Scientist: What surface of the target, phosphoribosyl-AMP cyclohydrolase, does this 84-residue minibinder cover?

The target is MTRRPSNLDPAIAARLKRDEHGLFPAVAQQYDTGEVLMVGWMDDEALHRTLTTGRCTYWSRSRQEYWVKGETSGHQQWVKSVALDCDGDTVLVKVDQIGAACHTGDRTCFDAGQLPAVVGEPPTPVGAGERQPASGTADAAP

The starting binder is SEEEIRELKRKIAILKKIEAKYERMLGELYKMIRALEASGDDSPETKKKIAKLKKKDKKVYKAEGKAEKELDKLYERLHALEAQ

Modelled complex:
């Protein structure tokens, strides 16, 4: 399989792990609030453009073309920093997102899609007054 | 079929024009909102105008998103047929 042409720095390209289509996910995060805005897809050239233009650039899997978020609509993503994850298969792009990132009108693409998850908590350390569930004693008192 | 492929391409071309129209409308709304916010005018009249423009921006953005999702479906179907 021949990858699309790219001007990406070979030293960076050597660190990437790509799927069978030459792609990897890119997480867009608001640089100051830390909110995760959306996930898009990149190839080497999309990453190169993101690194070199100040504009976050993605690859559209459905249209098979590059696109710059908000270039016409004004819902732009201005690059503040870019990092690879530890095994090089995901990119984190910290951006300044102008307006809503999502076509739902929401700030993020995750705002409307909450799932009913059981909230987890860490266990209480042993010896810190923990209750023993097998005791059968109700602890509703004080 | 070649007839189904031709019909998909026609639908895609129409929806791309609609999507482009929505993107241009959003660009104009963005420019107007940015100009009012940068003016420093905090009057109630200006705040009301900004709110009205933002409401329209949200509606147009949702319409563009629907067109974009439909385009994605058509491209996926087209690519599947062309791979046969």
């Amino acid at each position: 399989m021949t990858r699309r042409p790219s001007n990406l720095d070979p030293a960076i390209a050597a660190r990437l792990k790509r799927d069978e289509h030459g792609l990897f996910p890119a997480v867009a995060q608001q640089y100051d609030t830390g909110e995760v805005l959306m996930v898009g897809w990149m190839d080497d050239e999309a990453l190169h453009r993101t690194l070199t233009t100040g504009r976050c650039t993605y690859w559209s899997r459905s249209r098979q073309e590059y696109w710059v978020k908000g270039e016409t609509s004004g819902h732009q993503q201005w690059v503040k920093s870019v990092a690879l994850d530890c095994d090089g298969d995901t990119v984190l792009v910290k951006v300044d997102q102008i307006g809503a990132a999502c076509h739902t009108g929401d700030r993020t693409c995750f705002d409307a899609g909450q799932l009913p998850a059981v909230v987890g908590e860490p266990p209480t350390p042993v010896g810190a007054g923990e209750r023993q569930p097998a005791s059968g004693t109700a602890d509703a008192a004080p | 079929s070649e007839e189904e492929i031709r019909e998909l391409k026609r639908k895609i071309a129409i929806l791309k024009k609609i999507e482009a129209k929505y993107e241009r409308m959003l660009g104009e709304l963005y420019k107007m909102i940015r100009a009012l916010e940068a003016s420093g005018d905090d009057s109630p009249e200006t705040k009301k105008k900004i709110a009205k423009l933002k409401k329209k921006d949200k509606k147009v953005y949702k319409a563009e998103g629907k067109a974009e999702k439909e385009l994605d479906k058509l491209y996926e179907r087209l690519h599947a047929l062309e791979a046969q």

Colleague: Mostly loops. Its two helices lie across target Ser62 to Gln64, Lys69 to His75, and Ile98 to Gly105. However plausible, all these structures and binding outcomes are computed, not measured.

Scientist: Can the binder's G27Q/Y75W variant out-bind the starting design?

Colleague: No, it is predicted to fall short. Binder Gly27 grazes target Thr72 and Ser73, while binder Tyr75 rests against target Ser62 and Arg63. Both mutations add bulk that may not fit, but the variant cannot be placed reliably.

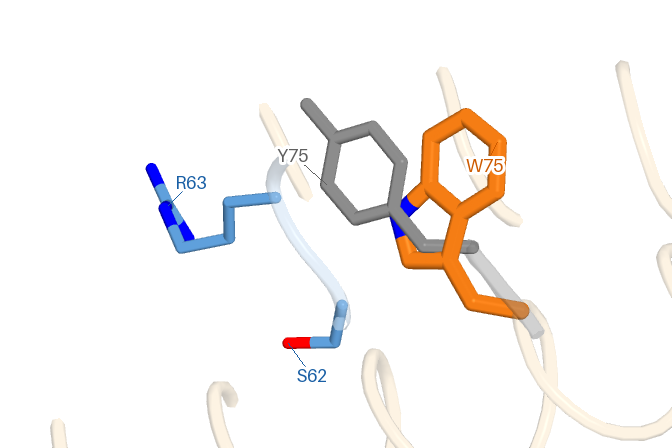
Y75W beside target Ser62 and Arg63, with the old side chain gray, the new one orange and target residues blue. Throughout, dashed lines are the polar contacts of just the one model drawn; the discussion ignores those that don't recur across predictions.

Scientist: Is L26Y/K62A favourable or unfavourable for binding?

Colleague: Unfavourable, as modelled. Binder Tyr26 keeps leucine's contact with target His75 but loses Ser73, and Ala62 gives up lysine's contact with target Thr104. Binder Asp57 also loses its hydrogen bond to target His75, which may contribute.

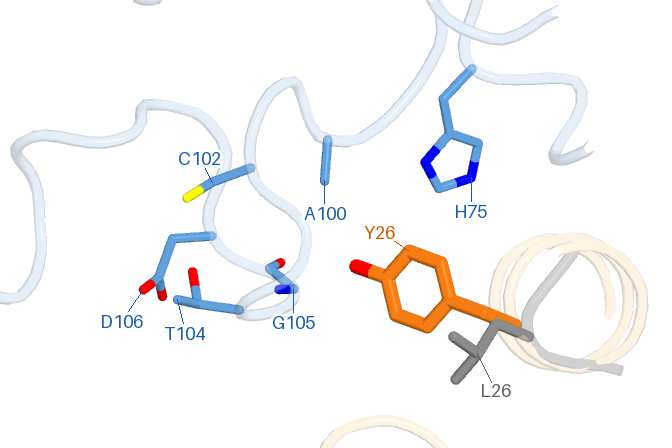
L26Y, with the old binder laid onto the new pose and target residues including His75 and Thr104.

Scientist: What does E19R/D72P do to binding?

Colleague: It greatly reduces predicted binding. Binder Glu19 normally pairs with target Arg63, and binder Asp72 hydrogen-bonds to target Ser62. The new pose is uncertain, but arginine could repel Arg63 and proline could distort the second helix.

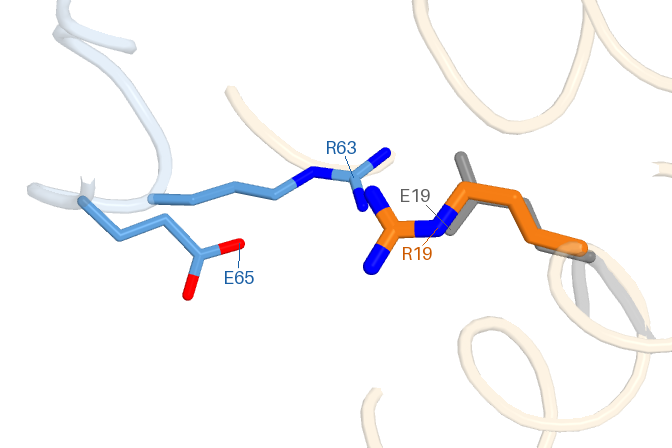
E19R laid onto the earlier design's pose, near target Arg63 and Glu65.

Scientist: Would you keep G27D/Y30F or drop it?

Colleague: Either way; computed binding hardly shifts, so the starting design remains the current lead. Binder Asp27 only brushes target Thr72. Binder Phe30 retains tyrosine's contact with target Gly74 but not Ile98, suggesting that the hydroxyl adds little here.

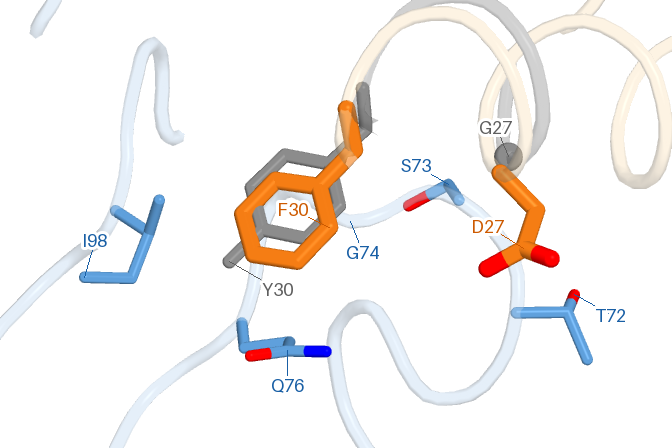
G27D/Y30F near target Thr72, Gly74 and Ile98.

Scientist: Is the binder worse after E19R/E64N?

Colleague: Yes, it is predicted to bind worse, with no dependable pose. The original glutamates form a salt bridge to target Arg63 and a hydrogen bond to target His103, respectively. Losing both acids may matter, but their effects aren't separable.

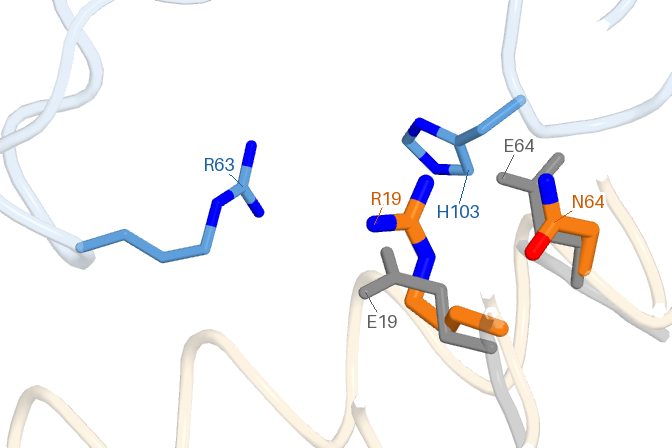
E19R/E64N with target Arg63 and His103.

Scientist: If E23W/Y75M were made, would binding suffer?

Colleague: Yes, severely in the predictions. Binder Glu23 lies against target Thr72, and binder Tyr75 against target Ser62 and Arg63. Greasier replacements may suit these polar neighbours poorly, though there is no trustworthy pose to confirm it.

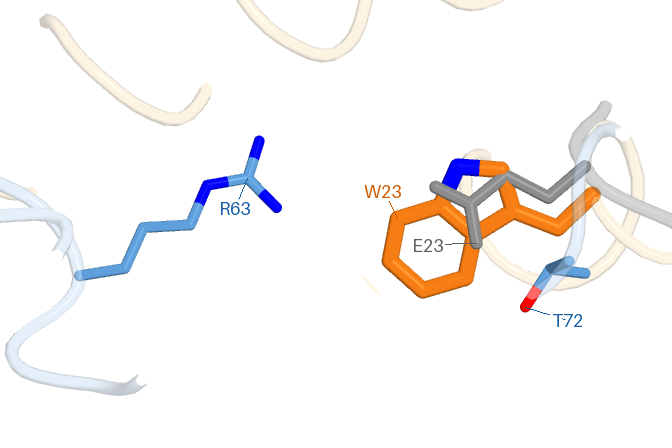
E23W near target Arg63 and Thr72.

Scientist: Can L26V/K62G out-bind the current lead?

Colleague: No, it is a predicted tie and isn't carried forward. Binder Val26 holds target Ser73 but loses His75, and Gly62 only skims target Thr104, where lysine packs. Binder Tyr30 may compensate by reaching target His75 and hydrogen-bonding to the Gly99 backbone.

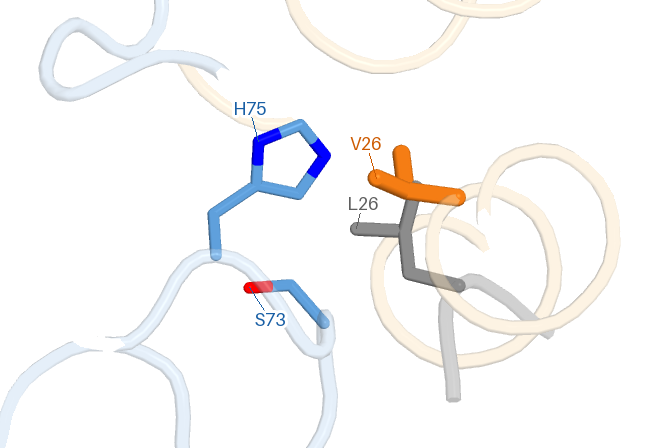
L26V beside target Ser73 and His75.

Scientist: How would you class Y30L/D57E, favourable or unfavourable?

Colleague: Strongly favourable in the predictions, and it becomes the current lead. Binder Leu30 sits against target Gly74 and His75, while binder Arg34 takes over tyrosine's contact with target Ile98. The longer Glu57 keeps aspartate's hydrogen bond to target His75, and binder Tyr61 adds another, although it loses those to target Lys69 and Ala101. Together, the mutations may improve the fit around that histidine.

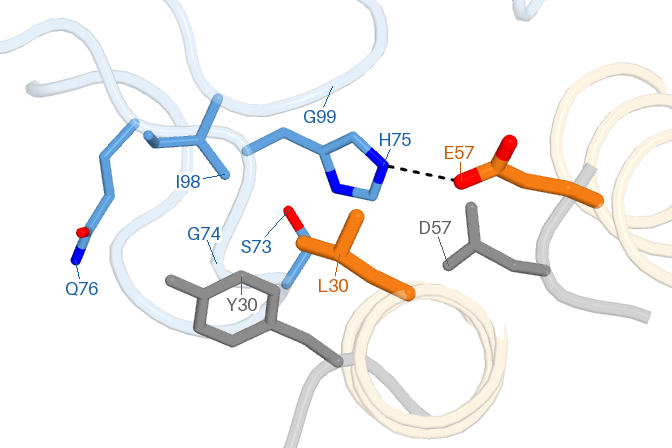
Y30L/D57E around target Gly74, His75 and Ile98.

Scientist: From there, what is the consequence of R24Y/G27Q?

Colleague: Much weaker modelled binding. Binder Tyr24 loses arginine's faint touch on target Thr72, and Gln27, like glycine, only grazes that loop. The damage may be indirect: binder Leu30 leaves target His75, Arg34 leaves target Ile98, and Lys58 loses its salt bridge to target Asp106.

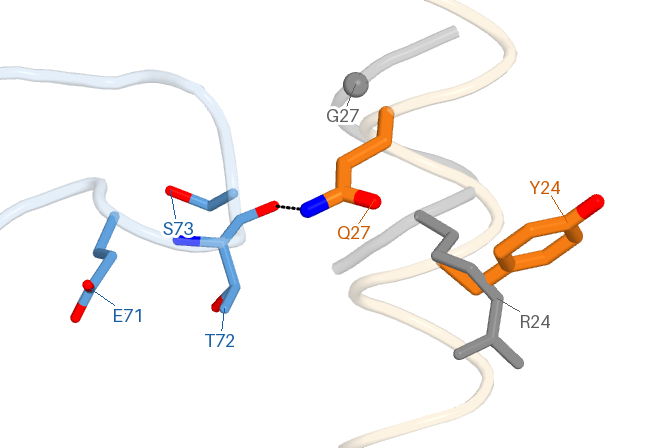
R24Y/G27Q beside target Glu71, Thr72 and Ser73.

Scientist: Is K58R/Y61R one to keep or drop?

Colleague: Drop it; expected binding suffers badly, and no clear pose emerges. Binder Lys58 pairs with target Asp106, while Tyr61 nestles among target His75, Ala100 and His103 to Gly105. Arginine preserves the charge at 58 but probably replaces the aromatic ring poorly at 61.

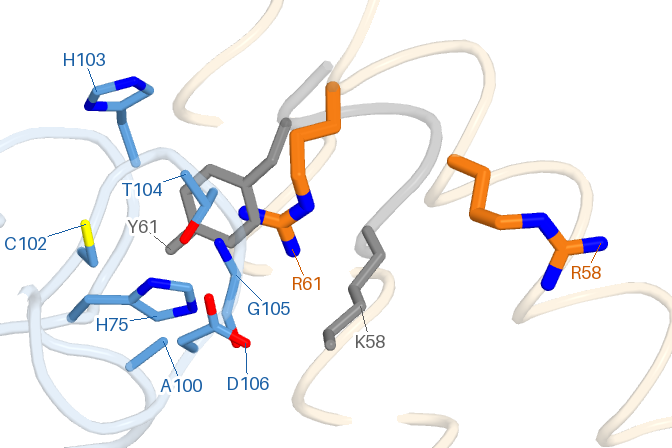
K58R/Y61R with target His75, Ala100, His103 and Asp106.

Scientist: Does L30Y/P44E make a worse binder than the current lead?

Colleague: Yes, far worse by prediction. The binder's restored Tyr30 trades target Gly74 for Ile98, which binder Arg34 no longer touches. Binder position 44 has no stable target contact either way, so I suspect the larger ring, though replacing proline could affect the fold.

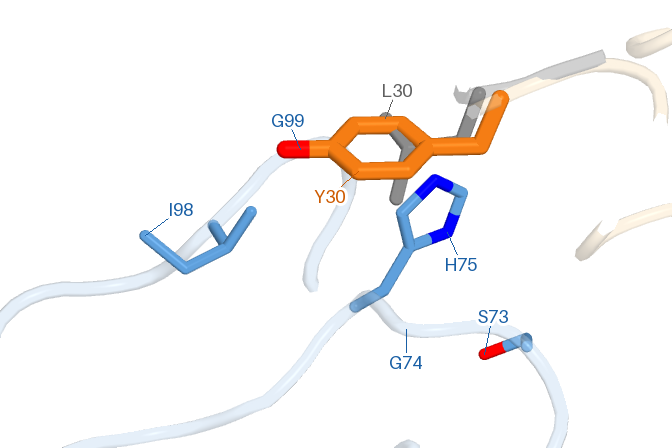
L30Y near target Gly74, His75 and Ile98.

Scientist: Would binding suffer with L30E/L71I?

Colleague: Yes, computed binding falls sharply. Binder Glu30 keeps target His75 but loses Gly74, and binder Arg34 again leaves target Ile98. Closer packing of binder Ile71 against target Arg63 doesn't rescue it. A charge may be costly where leucine offers a nonpolar surface.

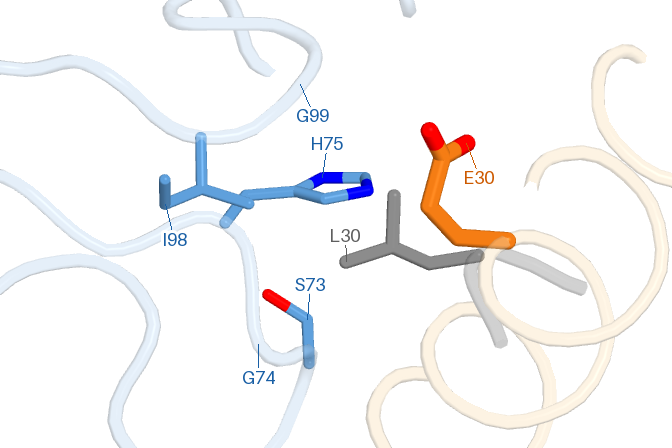
L30E near target Gly74, His75 and Ile98.

Scientist: Can Y61K/L71F beat the current lead?

Colleague: No, it is predicted to fall far short, and its placement is unresolved. Binder Leu71 only brushes target Arg63, whereas Tyr61 packs broadly and hydrogen-bonds to target His75. Losing that ring is the likelier cause, but this step doesn't isolate it.

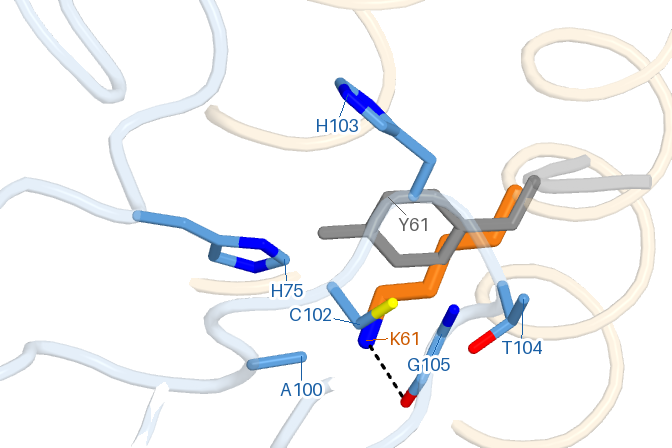
Y61K among target His75, Ala100 and His103.

Scientist: Is L26V/K58V favourable or unfavourable?

Colleague: Unfavourable, as computed. Binder Val26 meets target Ser73 more closely than leucine does, but the short, uncharged Val58 loses lysine's packing against target Gly105 and salt bridge to Asp106. Binder Leu30 also leaves target His75, so the losses plausibly outweigh the gains.

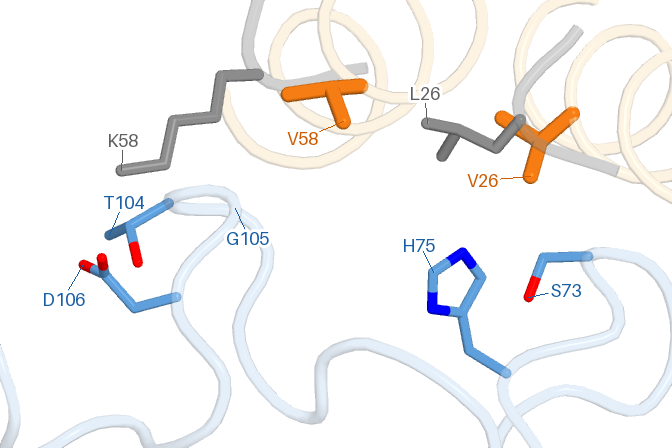
L26V/K58V with target Ser73, His75, Gly105 and Asp106.

Scientist: How would you summarise the effect of E64D/E68S?

Colleague: Enhanced predicted binding, making this the current lead. Neither binder glutamate engages the target firmly beforehand. Now Asp64 hydrogen-bonds to target His103, Ser68 makes a backbone hydrogen bond with target Arg63, and binder Leu26 settles against target Ser73 and His75. Shorter side chains may let the helix seat better.

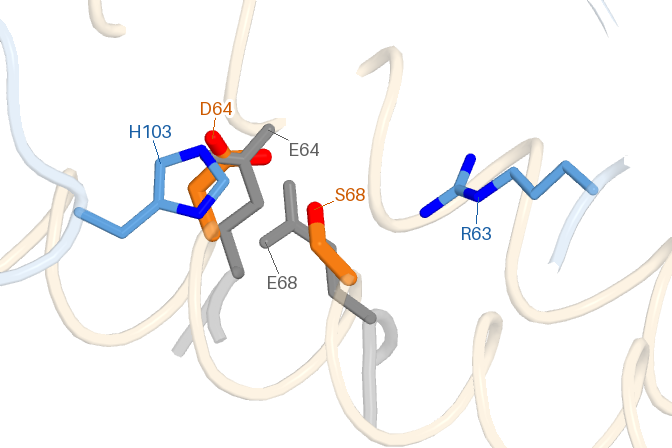
E64D/E68S beside target Arg63 and His103.

Scientist: Would you keep or drop L30F/D64N?

Colleague: Drop it; modelled binding is far weaker. Phenylalanine may crowd target Gly74 and His75, where binder Leu30 fits, and neutral asparagine may hold target His103 less well than aspartate. Without a reliable pose, both remain guesses.

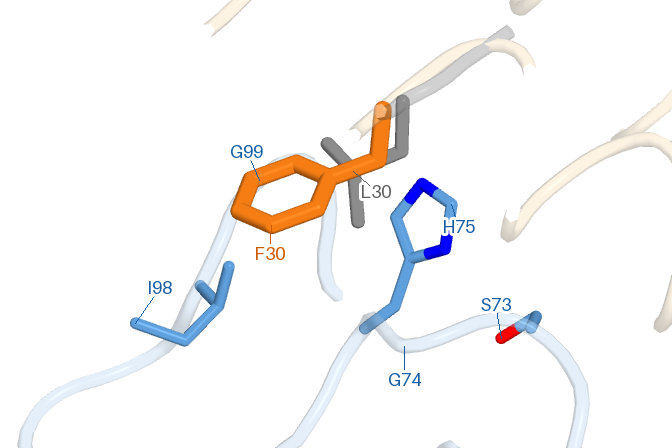
L30F laid onto the earlier design's pose, near target Gly74, His75 and Ile98.

Scientist: Which design is best overall?

Colleague: The one carrying Y30L/D57E/E64D/E68S, predicted to bind far better than the start, with a confidently modelled interface.

Its sequence is SEEEIRELKRKIAILKKIEAKYERMLGELLKMIRALEASGDDSPETKKKIAKLKKKEKKVYKADGKASKELDKLYERLHALEAQ

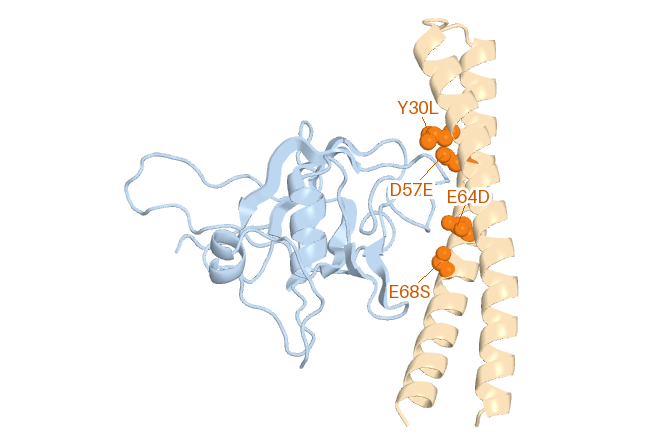
The final complex, with the target pale blue, the binder pale orange and side chains that differ from the start as orange spheres.

Scientist: So what does this target want from a binder?

Colleague: The predictions favor surrounding target His75 with a compact, nonpolar Leu30, a hydrogen-bonding Glu57 and an aromatic Tyr61, while binder Arg34 covers target Ile98. They also favor complementary charges, with binder Lys58 facing target Asp106 and binder Glu19 and Asp72 facing target Arg63, plus the binder's short, polar Asp64 and Ser68 near target His103 and Arg63.

Because the mutations come in pairs, individual preferences are inferences. On the binder, the predictions discourage a ring or an acid in place of Leu30, a basic residue at 19 or 61, glutamine at 27 and proline at 72.